Editing an antibody Fv against a bacterial tRNA-specific adenosine deaminase

Target, tRNA-specific adenosine deaminase: MRASWDEYFMQIAEIVKTRSTCLRRQVGAVIVKDNRIITTGYNGAPSGLKHCTELGGCERERLGVPSGQRHELCRALHAEQNAIIQAAKLGISTDGGTIYITLQPCVICSKMLINAGIKRIVHKGEYPDELSQKILAEAEIEITVMPD

Starting Fv, with heavy (HC) and light (LC) chains each numbered sequentially: VH: EVQLQESGPSLVKPSQTLSLTCSVTGDIVSRNIWSWIRKFPGNKLEYMGYIDNDGDTDYHPSLKSRISITRDTSKNQYYLQLNSVTTEDTATYYCASFSLEVWGAGTTVTVSS VL: DIVLTQSPATLSVTPGDSVSLSCRASQSVEILLHWYQQKSHESPRLLIKYAFLRASGIPSRFSGSGSGTDFTLSINSVETEDFGMYFCQQFFGGPFTFGGGTKLEIK

Predicted starting complex, target first:
């Protein structure tokens, strides 16, 4: 995909990010096939549950958990997860797709993207952690890091 | 600032081919994604298709069998060709950037005997 | 095709009135909906991007809201220059489609 399309879809992911109700970090994601958006996602609580803003705070912060630890205590799904799940809910295949994410994917999301059939990841933020890099390379997934 | 200007015939006979030119200034045609839109009598707008920065195209399914969008980088222009026109193709035709932030002035084409 | 239904078809108002224009999509377009103004003999002008972001140079009396299937363009204190056609347009699914328009006219 040419730089003009990457700029276009990343801008949309940045707009999607503004819908996130996460108090620590907002992330947006857009899945694209054939230059058409299939789904979007932002990090947030599962449908029908209260968001952290509605509960008056982040559970990890209440428990004093350091940044980057005990993610299972966070009620929010990641932007990538929500985008994949939305495609599943709508019955739309993500196979062969490109995902645009406003932050690097963690190792769990990287595994999910592989099994969703994603062939290219375009993201902002840091380069993925070492394990994510290894499994994404093994799956022959193209990674493009865009400057902030 | 980017500017777009349509040119071409104002009258085309049924069964002929409608050919329009969009001249681009303030940008390079191969660096962006460019669209054709038309507005029918009665204020109905239709997104006809685009040509991207690689020269690949995507068209409205109802037009796919008779539309062609092309470009000429040396002239900094892109083109609309619509084959086998009928009176139902009478419309004002616009070129525009993909985001539809920049529009040409529009050119009215009448399809009539 | 994703159908966008705009209502009302015509809205007659006096300058200074505040108005809301509706756009309803036949299926979710998330926030990928834009609003355009077209005055007589002019090209369409982008007003609102992504349901809620004003385009560059658009007065603050214009605002957009909504997501999914129901969207609203609001004009707070209509000015005489605001009369004309208003269209919504989705960029979520192919083909990209426009609504049928709302005509804002002087009472």
């Amino acid at each position: 995909m040419r730089a003009s399309w990457d700029e276009y879809f990343m801008q949309i992911a940045e707009i999607v990010k503004t819908r996130s109700t996460c108090l620590r970090r907002q992330v947006g994601a857009v899945i694209v096939k054939d230059n058409r958006i299939i789904t979007t996602g932002y990090n947030g609580a599962p449908s029908g549950l209260k968001h952290c803003t509605e509960l008056g705070g982040c559970e990890r912060e209440r428990l004093g958990v350091p940044s980057g630890q005990r993610h299972e205590l966070c009620r929010a799904l990641h932007a990538e997860q929500n985008a994949i799940i939305q495609a599943a809910k709508l019955g739309i295949s993500t196979d062969g797709g490109t995902i645009y994410i406003t932050l690097q994917p963690c190792v769990i999301c990287s595994k999910m993207l592989i099994n969703a059939g994603i062939k290219r990841i375009v993201h902002k933020g840091e380069y993925p952690d070492e394990l994510s890099q290894k499994i994404l390379a093994e799956a022959e997934i193209e990674i493009t890091v865009m400057p902030d | 600032e980017v500017q777009l200007q349509e040119s071409g015939p104002s009258l085309v006979k049924p069964s002929q081919t409608l050919s329009l030119t969009c001249s681009v200034t303030g940008d390079i045609v191969s660096r962006n994604i460019w669209s054709w839109i038309r507005k029918f009598p009665g204020n109905k707008l239709e997104y006809m298709g685009y040509i991207d920065n690689d020269g690949d195209t995507d068209y409205h399914p109802s037009l796919k069998s008779r539309i062609s969008i092309t470009r000429d980088t040396s002239k900094n222009q892109y083109y609309l060709q619509l084959n086998s026109v009928t009176t139902e193709d009478t419309a004002t035709y616009y070129c525009a950037s993909f985001s539809l932030e920049v529009w040409g002035a529009g050119t009215t084409v009448t399809v009539s005997s | 095709d994703i159908v966008l239904t705009q209502s009302p078809a015509t809205l007659s108002v006096t300058p200074g009135d505040s108005v809301s224009l509706s756009c309803r999509a036949s299926q979710s377009v998330e926030i990928l909906l834009h609003w355009y103004q077209q005055k007589s003999h002019e090209s369409p002008r982008l007003l609102i991007k992504y349901a809620f972001l004003r385009a560059s140079g658009i007065p603050s009396r214009f605002s957009g809201s909504g997501s999914g299937t129901d969207f609203t363009l609001s004009i707070n204190s209509v000015e005489t220059e605001d009369f004309g056609m208003y269209f919504c347009q989705q960029f979520f699914g192919g083909p990209f489609t426009f609504g049928g328009g709302t005509k804002l006219e002087i009472k």

Every structure, gain, loss and tie described here is computed rather than measured.

Variant 1. LC E30A shortens a CDR-L1 glutamate that lies against target Thr40 and hydrogen bonds to it. Think of this edit as a predicted downgrade to binding. Alanine only grazes Thr40, and its methyl group cannot accept a hydrogen bond. The likely cost is the loss of both reach and a polar partner for this strand of the target. Glu30 stays.

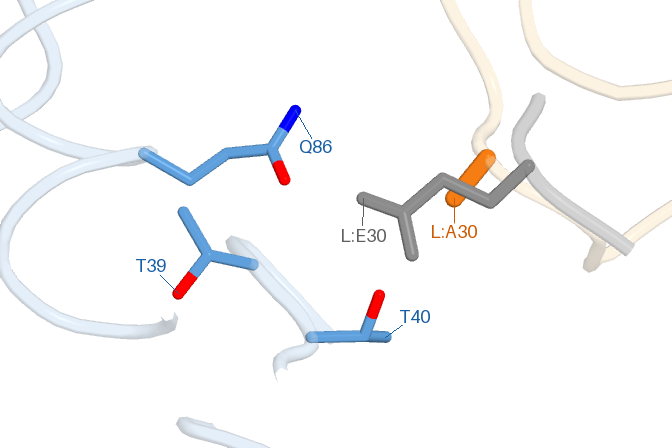
LC E30A near target Thr39, Thr40 and Gln86, with the old side chain in gray, the new one in orange and target residues in blue. The close-ups each come from a single predicted structure, whose polar contacts are dashed; the text goes by what most predictions agree on, which may be fewer bonds.

Variant 2. LC G94D adds an acidic side chain in CDR-L3, where glycine only brushes target Arg36. It seems from the prediction that this variant binds about as strongly as the best design so far. Asp94 does rest against Arg36 and form a salt bridge, but charged groups give up favorable interactions with water when they pair, which may cancel the benefit. The edit is not kept.

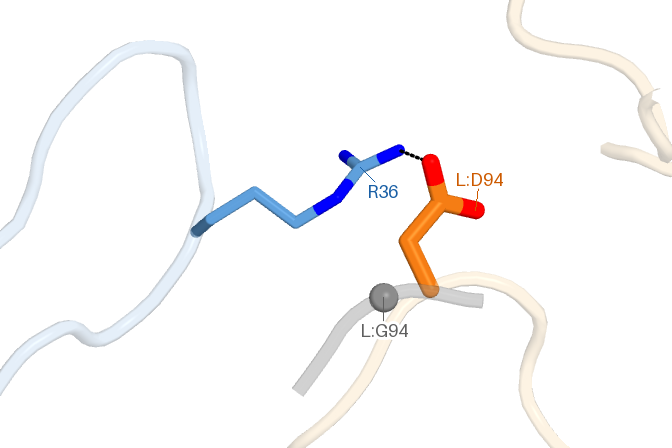
LC G94D beside target Arg36.

Variant 3. LC I31G removes a CDR-L1 side chain that sits against target Val16 and Arg19. Computed against the best design so far, the outcome is negative for binding. Glycine loses Val16 and is left with only a faint touch on Arg19. Isoleucine probably earns its place by covering nonpolar surface on this helix, and glycine may also loosen the loop. Ile31 stays.

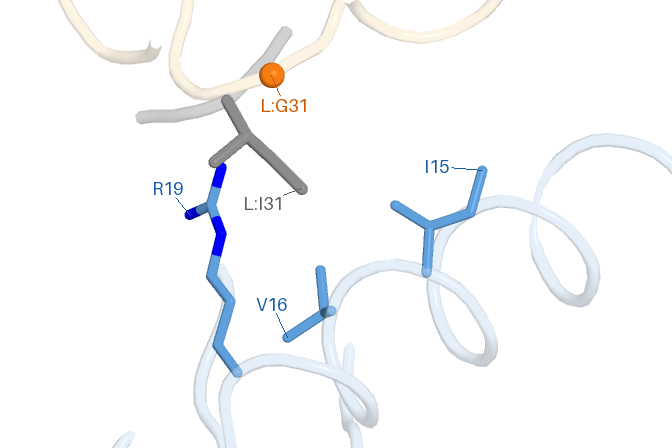
LC I31G with target Ile15, Val16 and Arg19.

Variant 4. HC D54F puts an aromatic ring in CDR-H2, replacing an aspartate that has no consistent contact with the target. For this variant, the predicted affinity declines sharply. The complex cannot be modelled with confidence, so there are no new contacts to interpret. A bulky ring might crowd the target's nearby N-terminus or disturb the loop, but that is a guess. The edit is dropped.

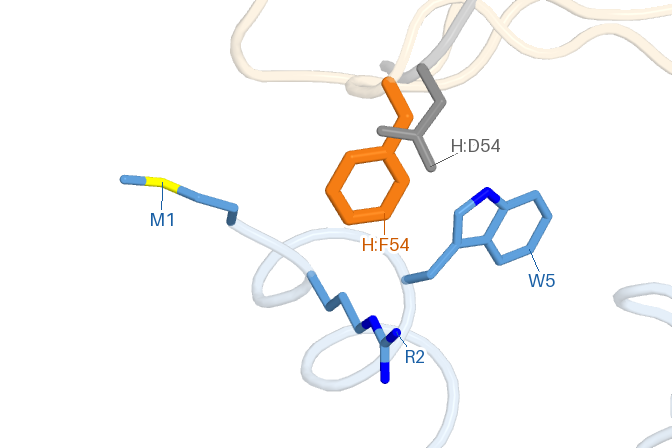
HC D54F near target Met1, Arg2 and Trp5.

Variant 5. HC D54Y replaces the same noncontacting aspartate with tyrosine, an aromatic with a polar tip. Here's my read on the prediction: probably a large loss in affinity. Again no reliable binding arrangement emerges. The hydroxyl rescues nothing, which suggests that the trouble lies in what both edits share, either adding a ring or removing the aspartate. Asp54 stays.

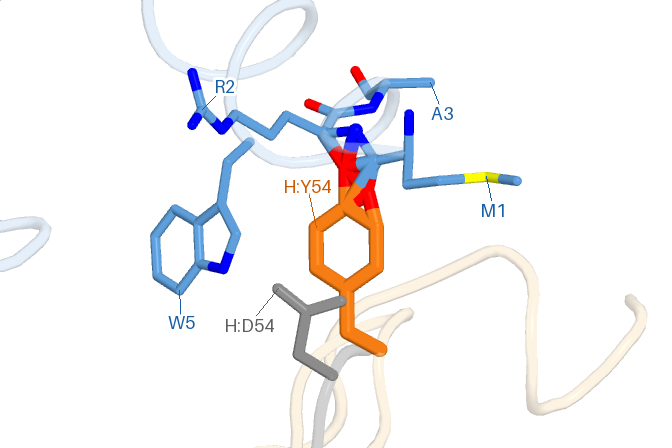
HC D54Y near target Met1, Arg2, Ala3 and Trp5.

Variant 6. HC D58E lengthens the CDR-H2 acid that forms a salt bridge with target Arg36. The edit was evaluated for its predicted effect on binding, and the call is neutral. Glu58 keeps the bridge, while LC Phe92 picks up a contact with target Ile37. Arginine is long and flexible, so it can plausibly meet either acid. The edit is not carried forward.

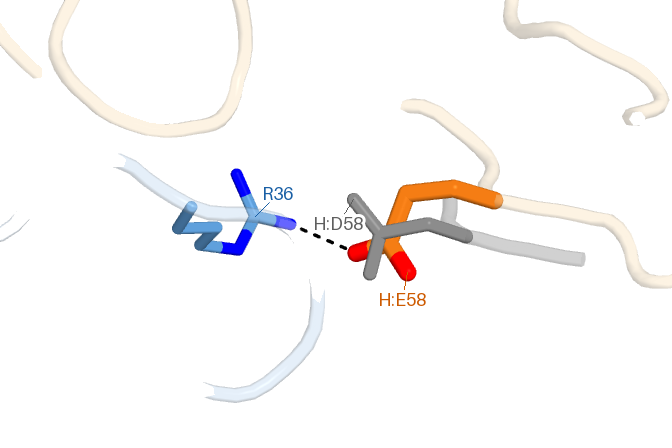
HC D58E beside target Arg36.

Variant 7. HC F98L swaps out the CDR-H3 ring that nestles against target Trp5 and Tyr8. Think of it as a neutral edit for predicted binding. Leucine reaches both helix residues, and the contact between LC Phe92 and target Ile37 turns up again. I infer that a sizable hydrophobic side chain is enough here, without any need for aromatic stacking. With nothing gained, Phe98 stays.

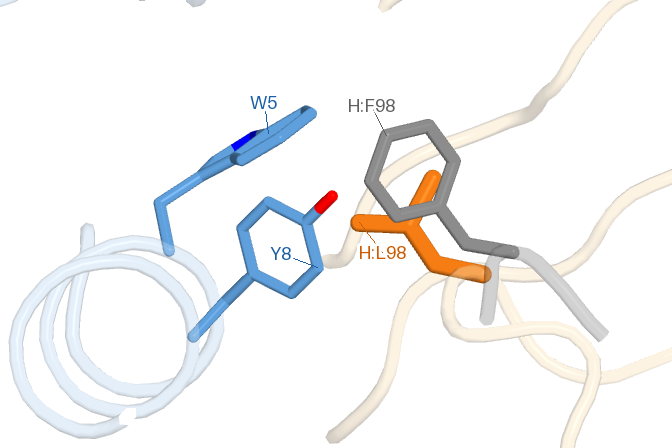
HC F98L with target Trp5 and Tyr8.

Variant 8. HC D54S puts a small, uncharged polar residue in place of the CDR-H2 aspartate that has no regular target partner. It seems this variant binds about as strongly as the best design so far, going by the prediction. Serine makes no lasting contact either, though LC Leu32 now touches target Ile12. Since the charge appears dispensable, the earlier losses at this position probably came from the bulky rings. The edit is not kept.

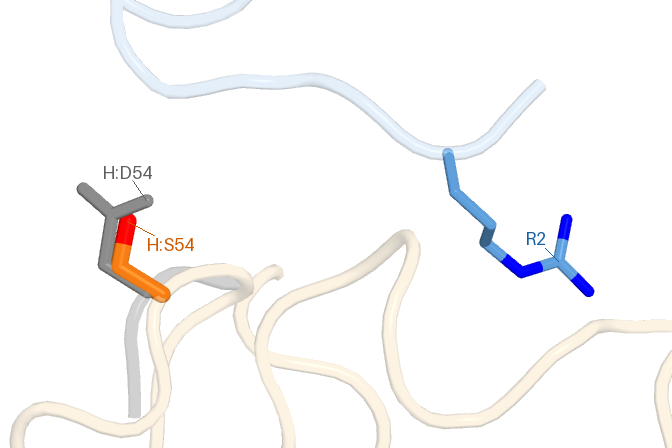
HC D54S near target Arg2.

Variant 9. HC I33L moves the branch point of a CDR-H1 side chain that leans on target Trp5. Computed against the best design so far, the outcome is flat for binding. Leucine holds the same contact, probably because the broad tryptophan ring can accommodate either shape of hydrocarbon. Ile33 stays.

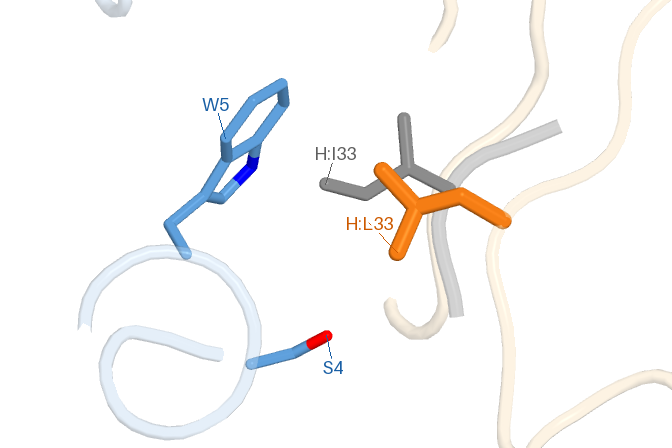
HC I33L with target Ser4 and Trp5.

Variant 10. HC F98N places a small amide where the CDR-H3 phenylalanine meets target Trp5 and Tyr8. For this variant, the modelled affinity declines. Asparagine keeps Tyr8 but loses Trp5. Elsewhere, LC Phe92 gains target Ile37 and LC Phe52 lets go of target Ile15. Leucine and asparagine are broadly similar in shape, so the comparison suggests that position 98 needs nonpolar character to cover Trp5. The edit is dropped.

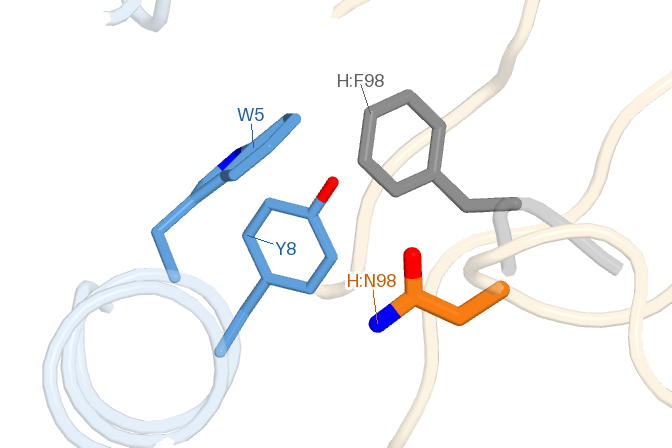
HC F98N with target Trp5 and Tyr8.

Variant 11. LC F91E puts an acid in CDR-L3, replacing a ring that just skims target Tyr8. Here's my read on the prediction: probably a gain in affinity. Glu91 lies against Tyr8 and hydrogen bonds to it. A carboxylate is a good acceptor for a tyrosine hydroxyl, something phenylalanine cannot offer, and that is the likely benefit. LC Phe92 also gains target Ile37 and LC Phe52 loses target Ile15, but both shifts occurred in variant 10 too, so they hardly explain the result. This becomes the best design so far.

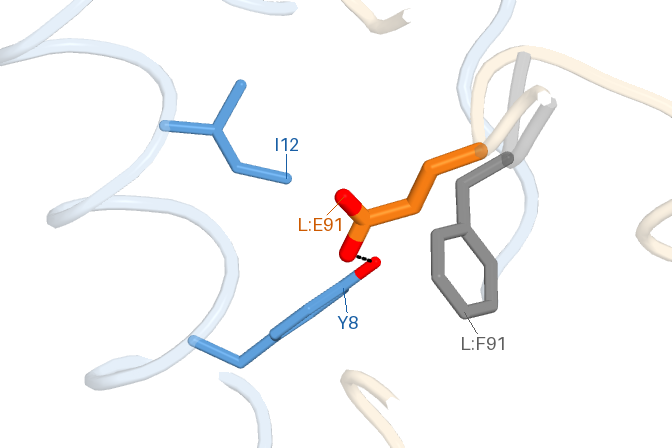
LC F91E with target Tyr8 and Ile12.

Variant 12. LC F92L, made with Glu91 in place, trims the neighboring CDR-L3 ring, which now rests on target Ile37. The edit was evaluated for its predicted effect on binding, and the call is favorable. Leu92 touches both Ile37 and Ile38, LC Gly93 forms a backbone-to-backbone hydrogen bond with Ile37, and LC Leu32 reaches target Thr40. Glu91 sits less snugly against Tyr8 but keeps its hydrogen bond. The smaller side chain probably lets the loop settle close enough to pair with the target's strand. The best design so far now carries both F91E and F92L.

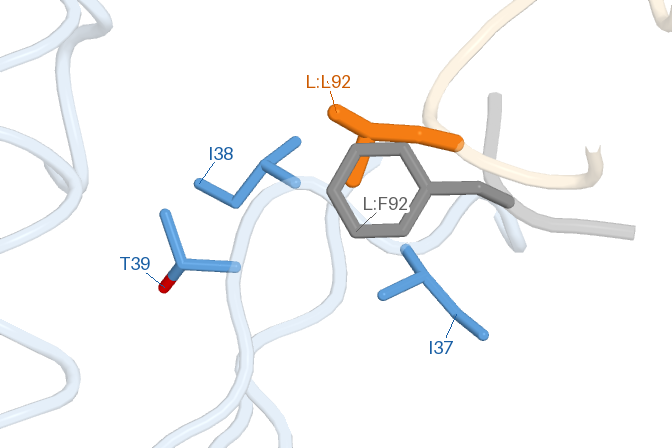
LC F92L with target Ile37, Ile38 and Thr39.

Variant 13. LC L32F enlarges the CDR-L1 residue that touches target Ile37 and Thr40. Think of this one as a major downgrade to predicted binding. Phe32 keeps those partners and adds target Ile12, but its neighbors suffer. LC Glu30 loses its contact with target Thr39 and its hydrogen bond to the Thr40 backbone, and LC Ile31 comes off target Val16. The ring likely acts as a wedge that lifts the rest of the loop away. Leu32 stays.

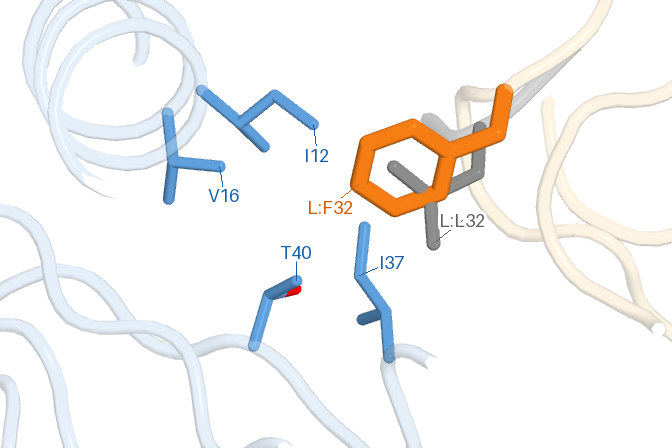
LC L32F with target Ile12, Val16, Ile37 and Thr40.

Variant 14. HC N53Y replaces a CDR-H2 asparagine that, in the best design so far, touches target Met1 and Ser4 and hydrogen bonds to the Met1 backbone. It seems the predicted binding is about as strong as before. Tyr53 spreads across target Arg2, Ala3, Ser4 and Trp5 and hydrogen bonds to the Trp5 backbone, while HC Asp54 gains a salt bridge with Arg2. The Met1 interactions are gone, so this may be an even trade, though the contacts alone don't explain why the wider footprint brings nothing. The edit is not kept.

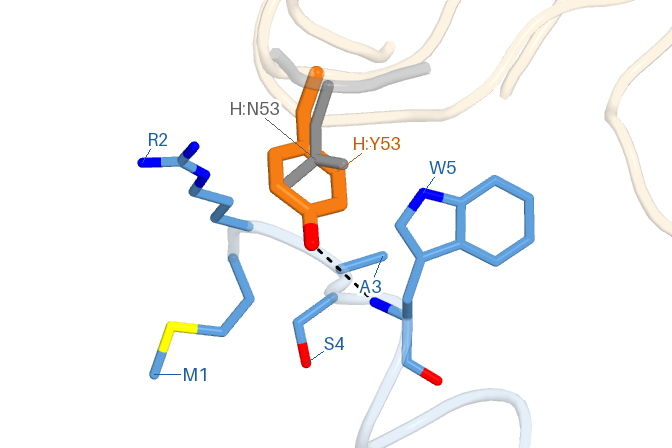
HC N53Y with target Met1, Arg2, Ala3, Ser4 and Trp5.

Variant 15. LC E91R reverses the charge of the CDR-L3 residue that hydrogen bonds to target Tyr8. Computed against the best design so far, the outcome is strongly negative for binding. No trustworthy model of the complex results, so the reason is uncertain. Arginine cannot stand in for glutamate as an acceptor, but neither could the original phenylalanine, so its length or positive charge may do further harm. Glu91 stays.

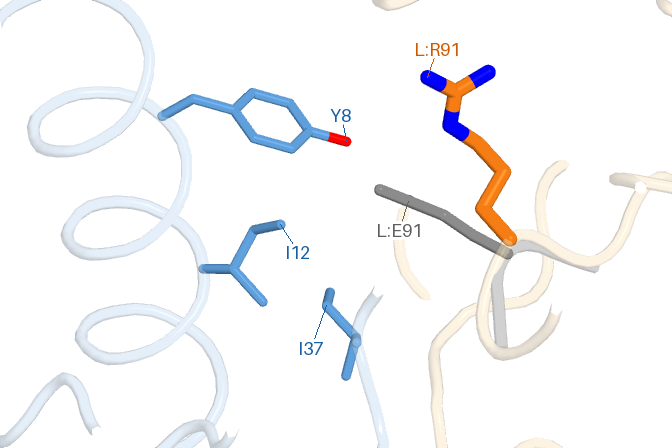
LC E91R near target Tyr8, Ile12 and Ile37.

The best design overall is variant 12, which differs from the start only by LC F91E and LC F92L. It is predicted to bind much more strongly than the starting Fv, with moderate confidence in the modelled interface.

Final sequences: VH: EVQLQESGPSLVKPSQTLSLTCSVTGDIVSRNIWSWIRKFPGNKLEYMGYIDNDGDTDYHPSLKSRISITRDTSKNQYYLQLNSVTTEDTATYYCASFSLEVWGAGTTVTVSS VL: DIVLTQSPATLSVTPGDSVSLSCRASQSVEILLHWYQQKSHESPRLLIKYAFLRASGIPSRFSGSGSGTDFTLSINSVETEDFGMYFCQQELGGPFTFGGGTKLEIK

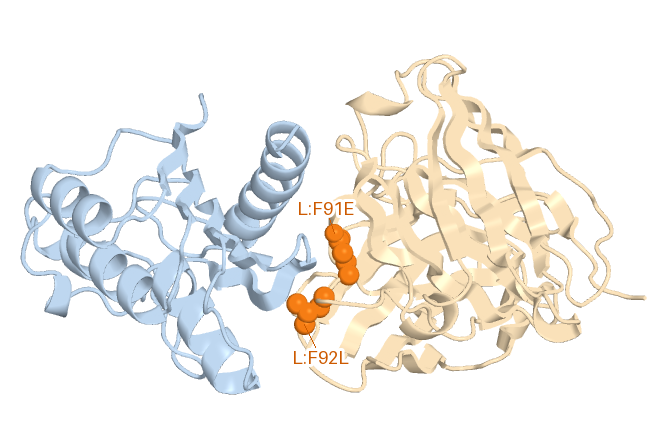
The whole final complex, with the target in pale blue, the binder in pale orange and the side chains that differ from the start as orange spheres.

So what does this target want? On its helical surface, the predictions favor hydrophobic cover plus a well-placed acceptor. That means Ile or Leu at HC 33 against target Trp5, Phe or Leu at HC 98 against Trp5 and Tyr8, Ile at LC 31 against Val16 and Arg19, and Glu at LC 91 for Tyr8. HC Tyr50 and Asp52 also contact Trp5, and LC Tyr50 covers Ile12 and Ile15, but these positions were never edited.

Along the target's strand from Arg36 to Thr40, the predictions favor a close fit. Leucine suits both LC 32 and LC 92, leaving LC Glu30 to hydrogen bond with Thr40 and the LC Gly93 backbone to pair with Ile37. Either acid at HC 58 serves Arg36.

The predictions argue against aromatic rings at HC 54 or LC 32, arginine at LC 91, a small polar residue at HC 98, and stripping the side chains from LC 30 or 31. Added contacts at LC 94 and HC 53 bring no computed gain, so judge a new contact together with what it displaces.